Q: How does a binder grip a site where acidic side chains line an exposed strand, right beside a hydrophobic patch? The target is a molybdopterin synthase sulfur carrier subunit from Pseudomonadota, and the binder is a nanobody, numbered sequentially along its chain.

Target: MAKVVFTSGFARRYTGGVREFEVEAKNLRGVLKAMDALFPGLGAHLEEETTVAINGEYHETGYFQPVPPGAEVFFIPRIEGG

Starting nanobody: QVQLQESGGGLVQAGGSLRLSCAASGRTDSIKGMGWFRQAPGKEREFVAAITLDVAVKYDADSVKGRFAISRDNAKNTVYLQMNSLKPEDTAVYYCAAGDSVAGLNLADGYDYWGQGTQVTVSS

The two are predicted to dock like this:
């Protein structure tokens, strides 16, 4: 199980205020698919609006980045101008 | 038709633990997710925790994070709520719910079937 985390603002916008989820997935694509099933459309918002930190290392959202068991997967909204 | 039966409620002192169970029976082939809600006297029903039955996703409310854990058995028709480090403010009727979709399981409207509830009372 990986711990999937969102910022408060993103959660308020898309997940009804729930910030943390435990998800069984082997890679980032599996995480996106699980979140999209829970909240239809969220997968696209994650790909388009966020960057991701997996155990503190930043990656492009939506690729086959491995998600080790027990990893923290933190989706962070991309800032303007960045 | 789906029936949900909660069990495991009762009286416990603060700091104690309880484990709630919810068994689903009937036509359970369409159930995709299950969850727990609670309602204290004079308050609105609030989300506690949810779990999907086919792909392992689970999540819980901030007010119980680190203290409560939702789980399911291998048959996926029974879910549990392990409640640790109980506080008087956890006193409520706890309801099990089940839904035909995994969407919106943190909202009561995301569920199609409800149990009758089990009382949990936490004394100081």
């Amino acid at each position: 199980m990986a711990k999937v985390v969102f910022t408060s603002g993103f959660a308020r916008r898309y997940t009804g205020g729930v910030r943390e989820f435990e998800v069984e997935a082997k890679n980032l694509r599996g995480v996106l698919k699980a979140m999209d099933a829970l909240f239809p459309g969220l997968g696209a918002h994650l790909e388009e609006e966020t960057t991701v930190a997996i155990n503190g290392e930043y990656h492009e959202t939506g690729y086959f980045q491995p998600v080790p068991p027990g990893a923290e997967v933190f989706f962070i909204p991309r800032i303007e101008g960045g | 038709q789906v029936q949900l039966q909660e069990s495991g409620g009762g009286l416990v002192q603060a700091g104690g633990s309880l484990r709630l169970s919810c068994a689903a029976s009937g036509r359970t082939d369409s159930i995709k997710g299950m969850g727990w809600f609670r309602q204290a006297p004079g308050k609105e029903r609030e989300f506690v925790a949810a779990i999907t039955l086919d792909v392992a996703v689970k999540y819980d409310a901030d007010s119980v994070k680190g203290r409560f854990a939702i789980s399911r058995d291998n048959a996926k028709n029974t879910v549990y709520l392990q409640m640790n480090s109980l506080k008087p403010e956890d006193t409520a009727v706890y309801y099990c719910a089940a839904g035909d979709s995994v969407a919106g399981l943190n909202l009561a409207d995301g569920y199609d079937y409800w149990g009758q509830g089990t009382q949990v009372t936490v004394s100081s």

A: It has to satisfy backbone hydrogen bonds, accommodate charge and cover nonpolar surface. At the start, CDR2 pairs with the backbone of target E22 and E24, while CDR3 reaches target A37 and L38 on a helix. All structures and outcomes here are computed, with a model's rating of the interface deciding each comparison in place of an experiment.

Q: The first step is A56G/Y59K in CDR2. What do those residues touch?

A: Binder A56 lies against target E24 and pairs with its backbone, while Y59 covers target V18, F21 and L38. The variant scores below the start and has no reliable pose. Added flexibility or lost aromatic packing could be responsible.

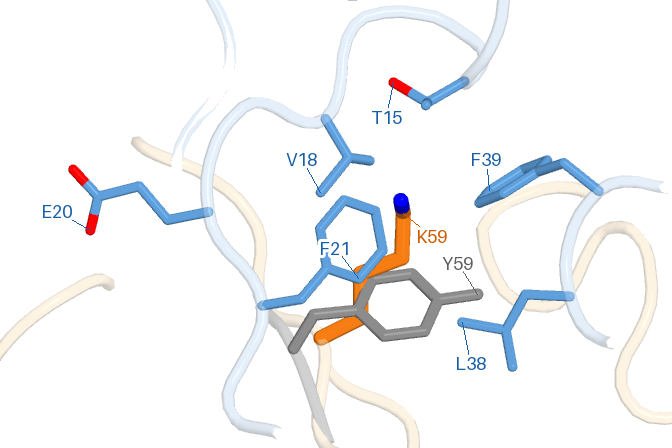
Y59K on the earlier pose near target V18, F21 and L38, with the old side chain gray, the new orange and the target blue. These views use one predicted model apiece and draw its polar contacts as dashes; some don't hold up in repeat predictions, and the text doesn't count them.

Q: What about K58D?

A: Binder K58 touches target M1 and E22 and bonds to the E22 backbone. Computed binding goes down. The model cannot place the variant with confidence, plausibly because aspartate repels that glutamate.

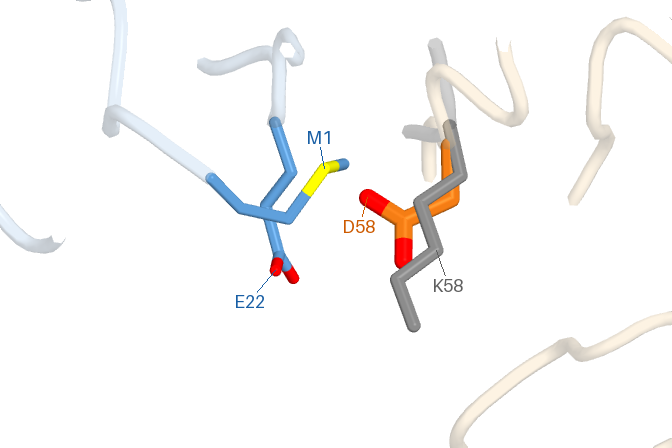
K58D overlaid on the earlier pose beside target M1 and E22.

Q: And K58R, replacing the same lysine beside target M1 and E22?

A: Predicted affinity increases, making this the current lead. Arginine keeps the lysine's contacts and adds a salt bridge to target E22, the likely source of the gain.

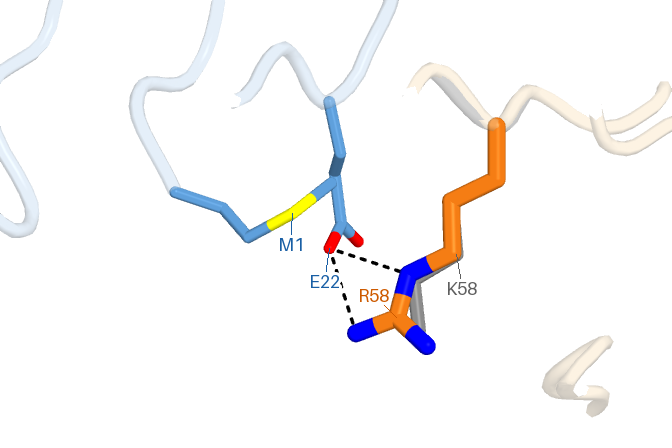
K58R with target M1 and E22.

Q: In CDR3, what does N106P do?

A: Binder N106 hydrogen-bonds to the backbone of target T15 and rests on target V18. The substitution is computed to be unfavorable, and the pose is uncertain. Proline cannot donate that bond and may also distort the loop.

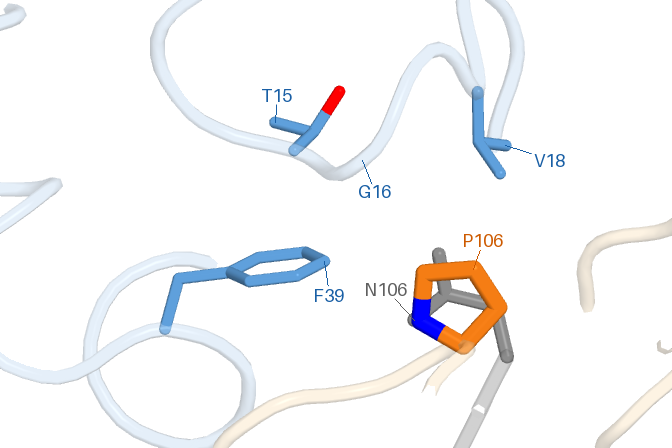
N106P near target T15, V18 and F39.

Q: How does V57I/R58G fare?

A: Binder V57 sits against target V23 and L38, and R58 bridges to target E22. The pair scores far below the current lead, with no dependable placement. Glycine cannot form the bridge and isoleucine may crowd its neighbors, but the effects are not separated.

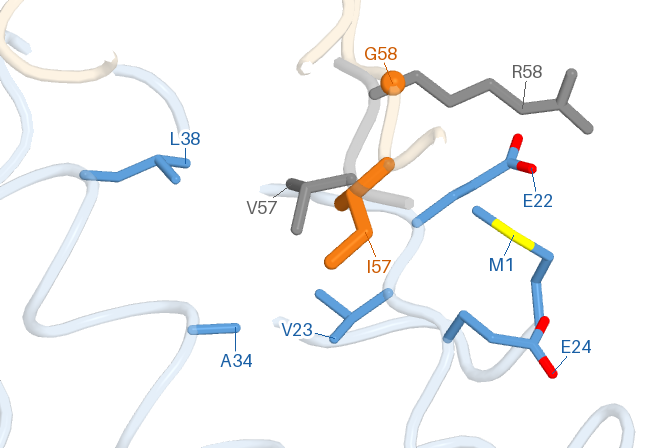
V57I/R58G on the earlier pose near target E22, V23 and L38.

Q: Suppose the arginine facing target M1 and E22 becomes aromatic, as R58Y?

A: That is a much poorer predicted binder. No trustworthy pose emerges, though it seems a neutral ring cannot replace a flexible cation beside the glutamate.

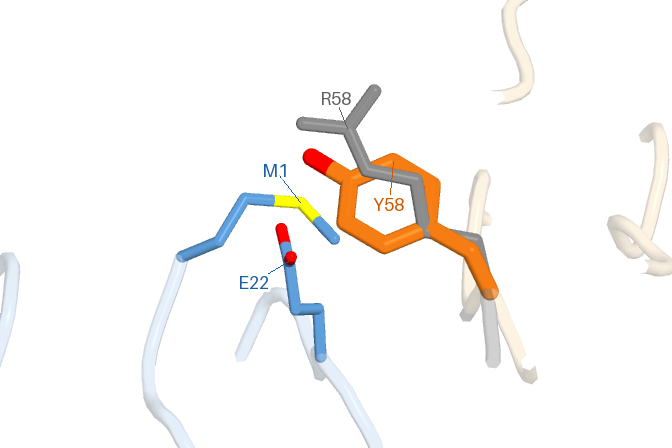
R58Y superimposed on the earlier pose by target M1 and E22.

Q: What happens with V57D, at the valine touching target V23 and L38?

A: Predicted affinity decreases sharply, and the docking is unresolved. Burying a carboxylate among nonpolar side chains probably strips it of water with little in return.

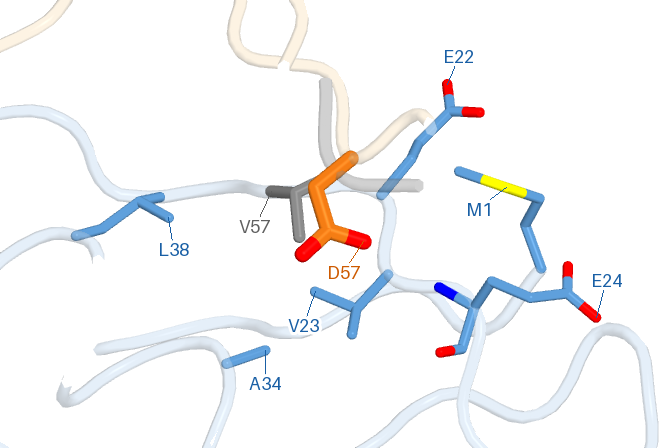
V57D on the earlier pose, facing target V23 and L38.

Q: What about G104Y in CDR3?

A: Binder G104 makes only a backbone hydrogen bond with target L38. Computed binding goes up substantially, so G104Y joins K58R in the current lead. Tyrosine preserves that bond and lies against target F39 and P40, and binder N106 now touches F39 too. The newly covered surface likely outweighs the contacts lost between binder V102 and target L38, and between binder N106 and target V18.

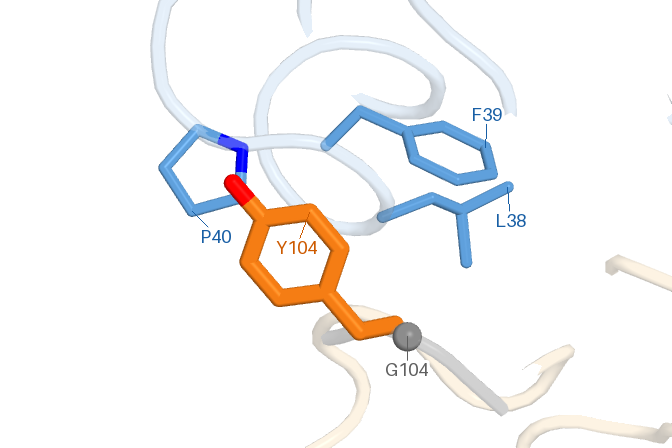
G104Y beside target L38, F39 and P40.

Q: How does the step A56V/N106P turn out?

A: Binder A56 contacts target E24, while N106 bonds to target T15 and touches F39. The combination is computed to be strongly unfavorable. Valine keeps the alanine's contacts, whereas proline meets target V18 and F39 without the hydrogen bond. Binder V102 regains target L38, but binder R58 loses its packing against target M1 and E22. Proline is the likelier culprit, having been unfavorable alone.

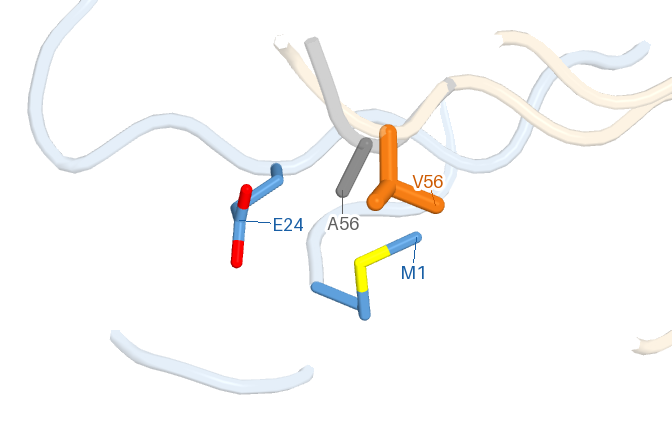
A56V next to target M1 and E24.

Q: And Y104I, replacing the ring on target F39 and P40?

A: It scores far below the current lead. The backbone bond to target L38 survives, but both ring contacts vanish, suggesting that a shorter, branched side chain cannot reach this surface.

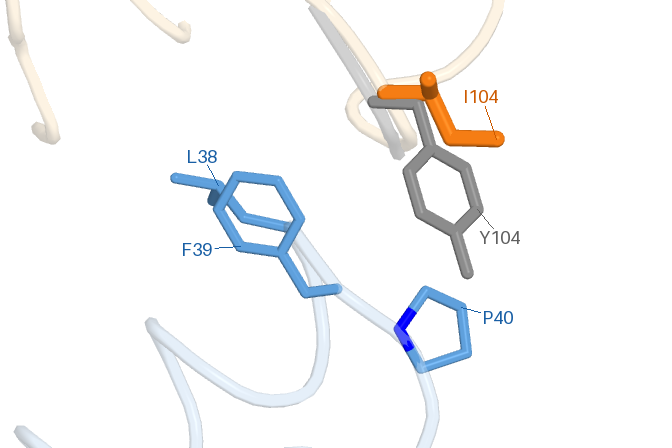
Y104I with target L38, F39 and P40.

Q: What comes of V102A/Y104F?

A: Binder V102 rests on target A37, and Y104 on target F39 and P40. Computed binding goes down steeply. Phenylalanine retains the tyrosine's contacts, while alanine only grazes target A37 and L38. Thinner packing or the missing hydroxyl may matter, but the contacts do not readily explain so large a drop.

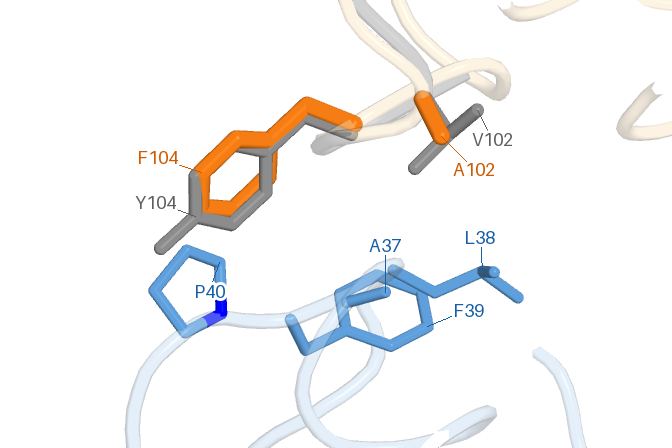
V102A/Y104F near target A37, L38, F39 and P40.

Q: How about V57M, again at the valine against target V23 and L38?

A: Predicted affinity decreases greatly, and the model finds no convincing arrangement. Methionine is nonpolar but longer, so shape appears to matter here along with hydrophobicity.

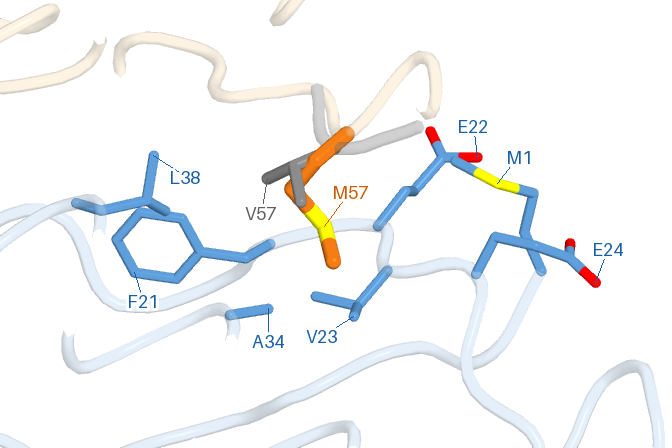
V57M laid onto the earlier pose near target F21, V23 and L38.

Q: What does Y59G/Y104R do?

A: Binder Y59 covers target V18, F21 and L38, and Y104 covers target F39 and P40. The result is a far poorer predicted binder, without a credible pose. Removing both rings probably uncovers both hydrophobic surfaces, though neither substitution is isolated.

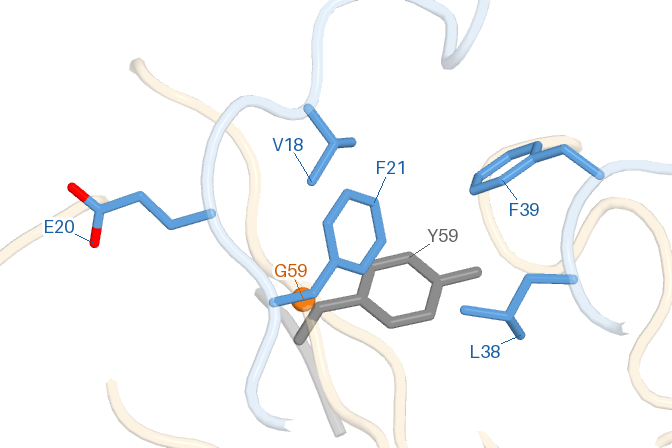
Y59G by target V18, F21 and L38.

Q: And A56I, at the alanine paired with target E24?

A: This scores above the current lead and is carried forward. Isoleucine keeps the backbone pairing, makes another hydrogen bond from its backbone to target E24, and takes over the target M1 contact from binder R58. Its reach may help seat the strand, since the shorter valine made no M1 contact.

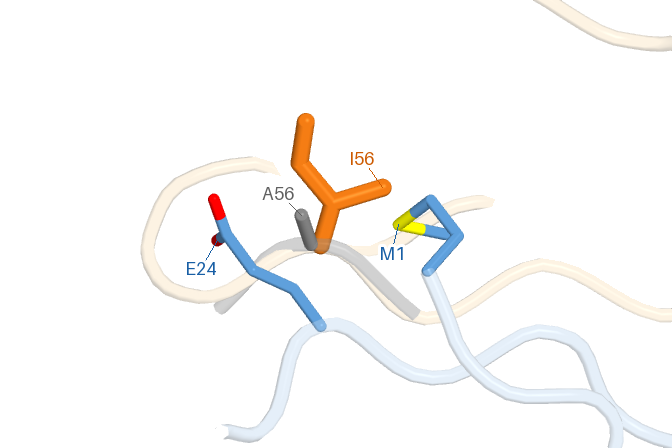
A56I alongside target M1 and E24.

Q: What follows from V55P/V102E?

A: Binder V55 touches target E24, and V102 touches target A37. The pair is computed to be favorable, and both enter the current lead. Proline only brushes target E24 and A34, while glutamate still rests on A37. These contacts do not explain the gain. Proline might stiffen CDR2, but neither substitution can be credited alone.

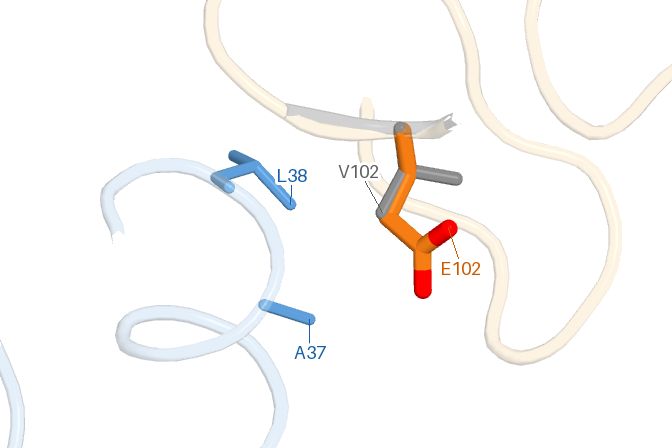
V102E near target A37 and L38.

Q: Where does Y59D/A103T land?

A: Binder Y59 lies on target V18, F21 and L38, and A103 against target P40. Computed binding goes down markedly, leaving no reliable pose. A charge on the hydrophobic patch is a plausible cause, although threonine may contribute.

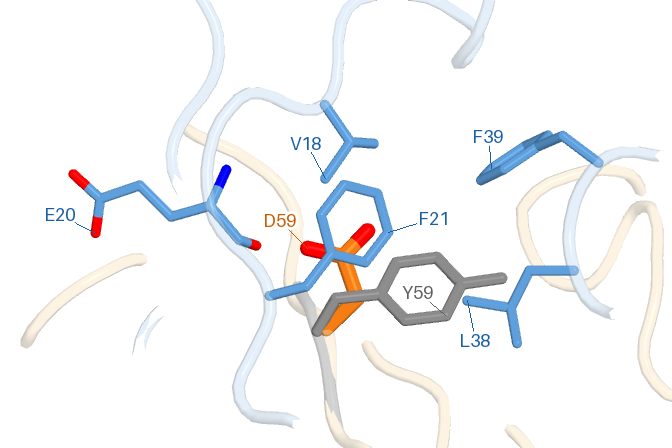
Y59D on the earlier pose near target V18, F21 and L38.

Q: What about P55H/R58Y?

A: Binder P55 skims target E24 and A34, while R58 holds the salt bridge to target E22. This step scores far below the current lead, and its placement is uncertain. That fits the result for R58Y alone, so histidine's share is unknown.

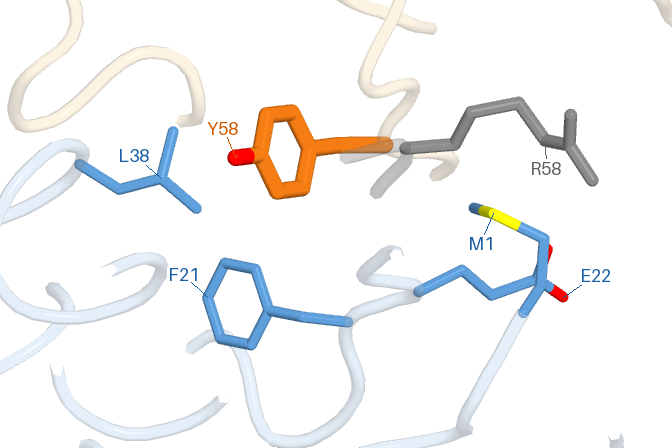
R58Y among target M1, F21, E22 and L38.

Q: And P55G/I56G?

A: Binder P55 makes little contact, whereas I56 touches target M1 and both packs against and bonds to target E24. Predicted affinity decreases by a wide margin. G55 scarcely reaches target M1, and G56 keeps only the backbone pairing. Binder V57 loses target F21, although binder N106 regains target T15 and V18. Adjacent glycines probably loosen CDR2 as well as removing packing.

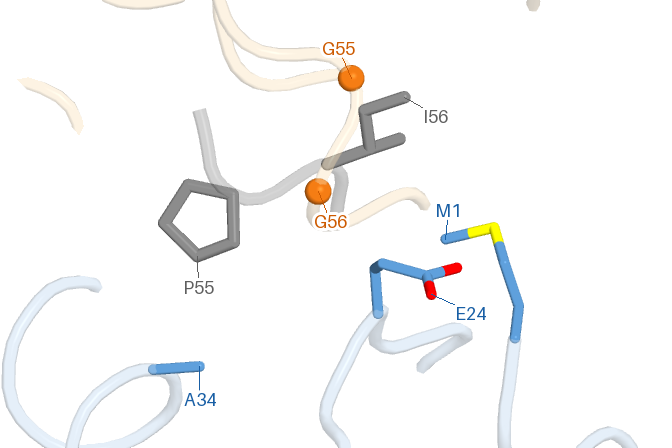
P55G/I56G near target M1, E24 and A34.

Q: Which design comes out best overall?

A: The one carrying V55P/A56I/K58R/V102E/G104Y. It is a far better predicted binder than the start, with a confidently modelled interface.

Its sequence: QVQLQESGGGLVQAGGSLRLSCAASGRTDSIKGMGWFRQAPGKEREFVAAITLDPIVRYDADSVKGRFAISRDNAKNTVYLQMNSLKPEDTAVYYCAAGDSEAYLNLADGYDYWGQGTQVTVSS

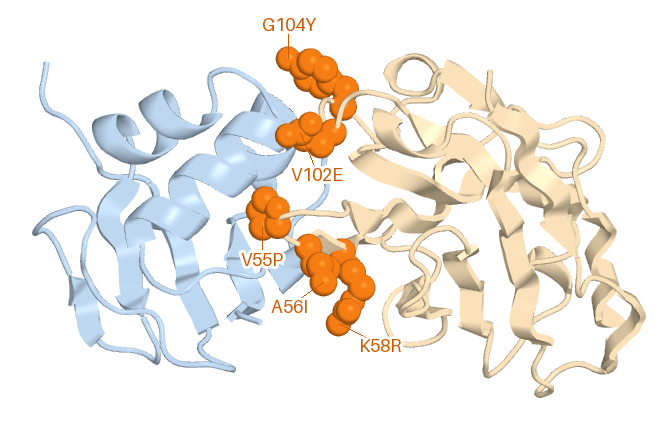
The final complex, with the target pale blue, the binder pale orange and the substituted side chains as orange spheres.

Q: So what does this target want from a binder?

A: The predictions favor a CDR2 that pairs with the backbone of target E22 and E24, with isoleucine at binder position 56 reaching target M1 and arginine at 58 bridging to E22. On the hydrophobic patch around target F21 and L38, they favor compact V57 and aromatic Y59. In CDR3, they favor tyrosine at 104, lying across target F39 and P40. Binder P55 and E102 are supported only as a pair.

They disfavor aspartate or methionine at 57, aspartate or tyrosine at 58, isoleucine at 104 and proline at 106. Glycines in this stretch of CDR2 and replacements for Y59 also look best avoided, though that evidence comes only from combined substitutions.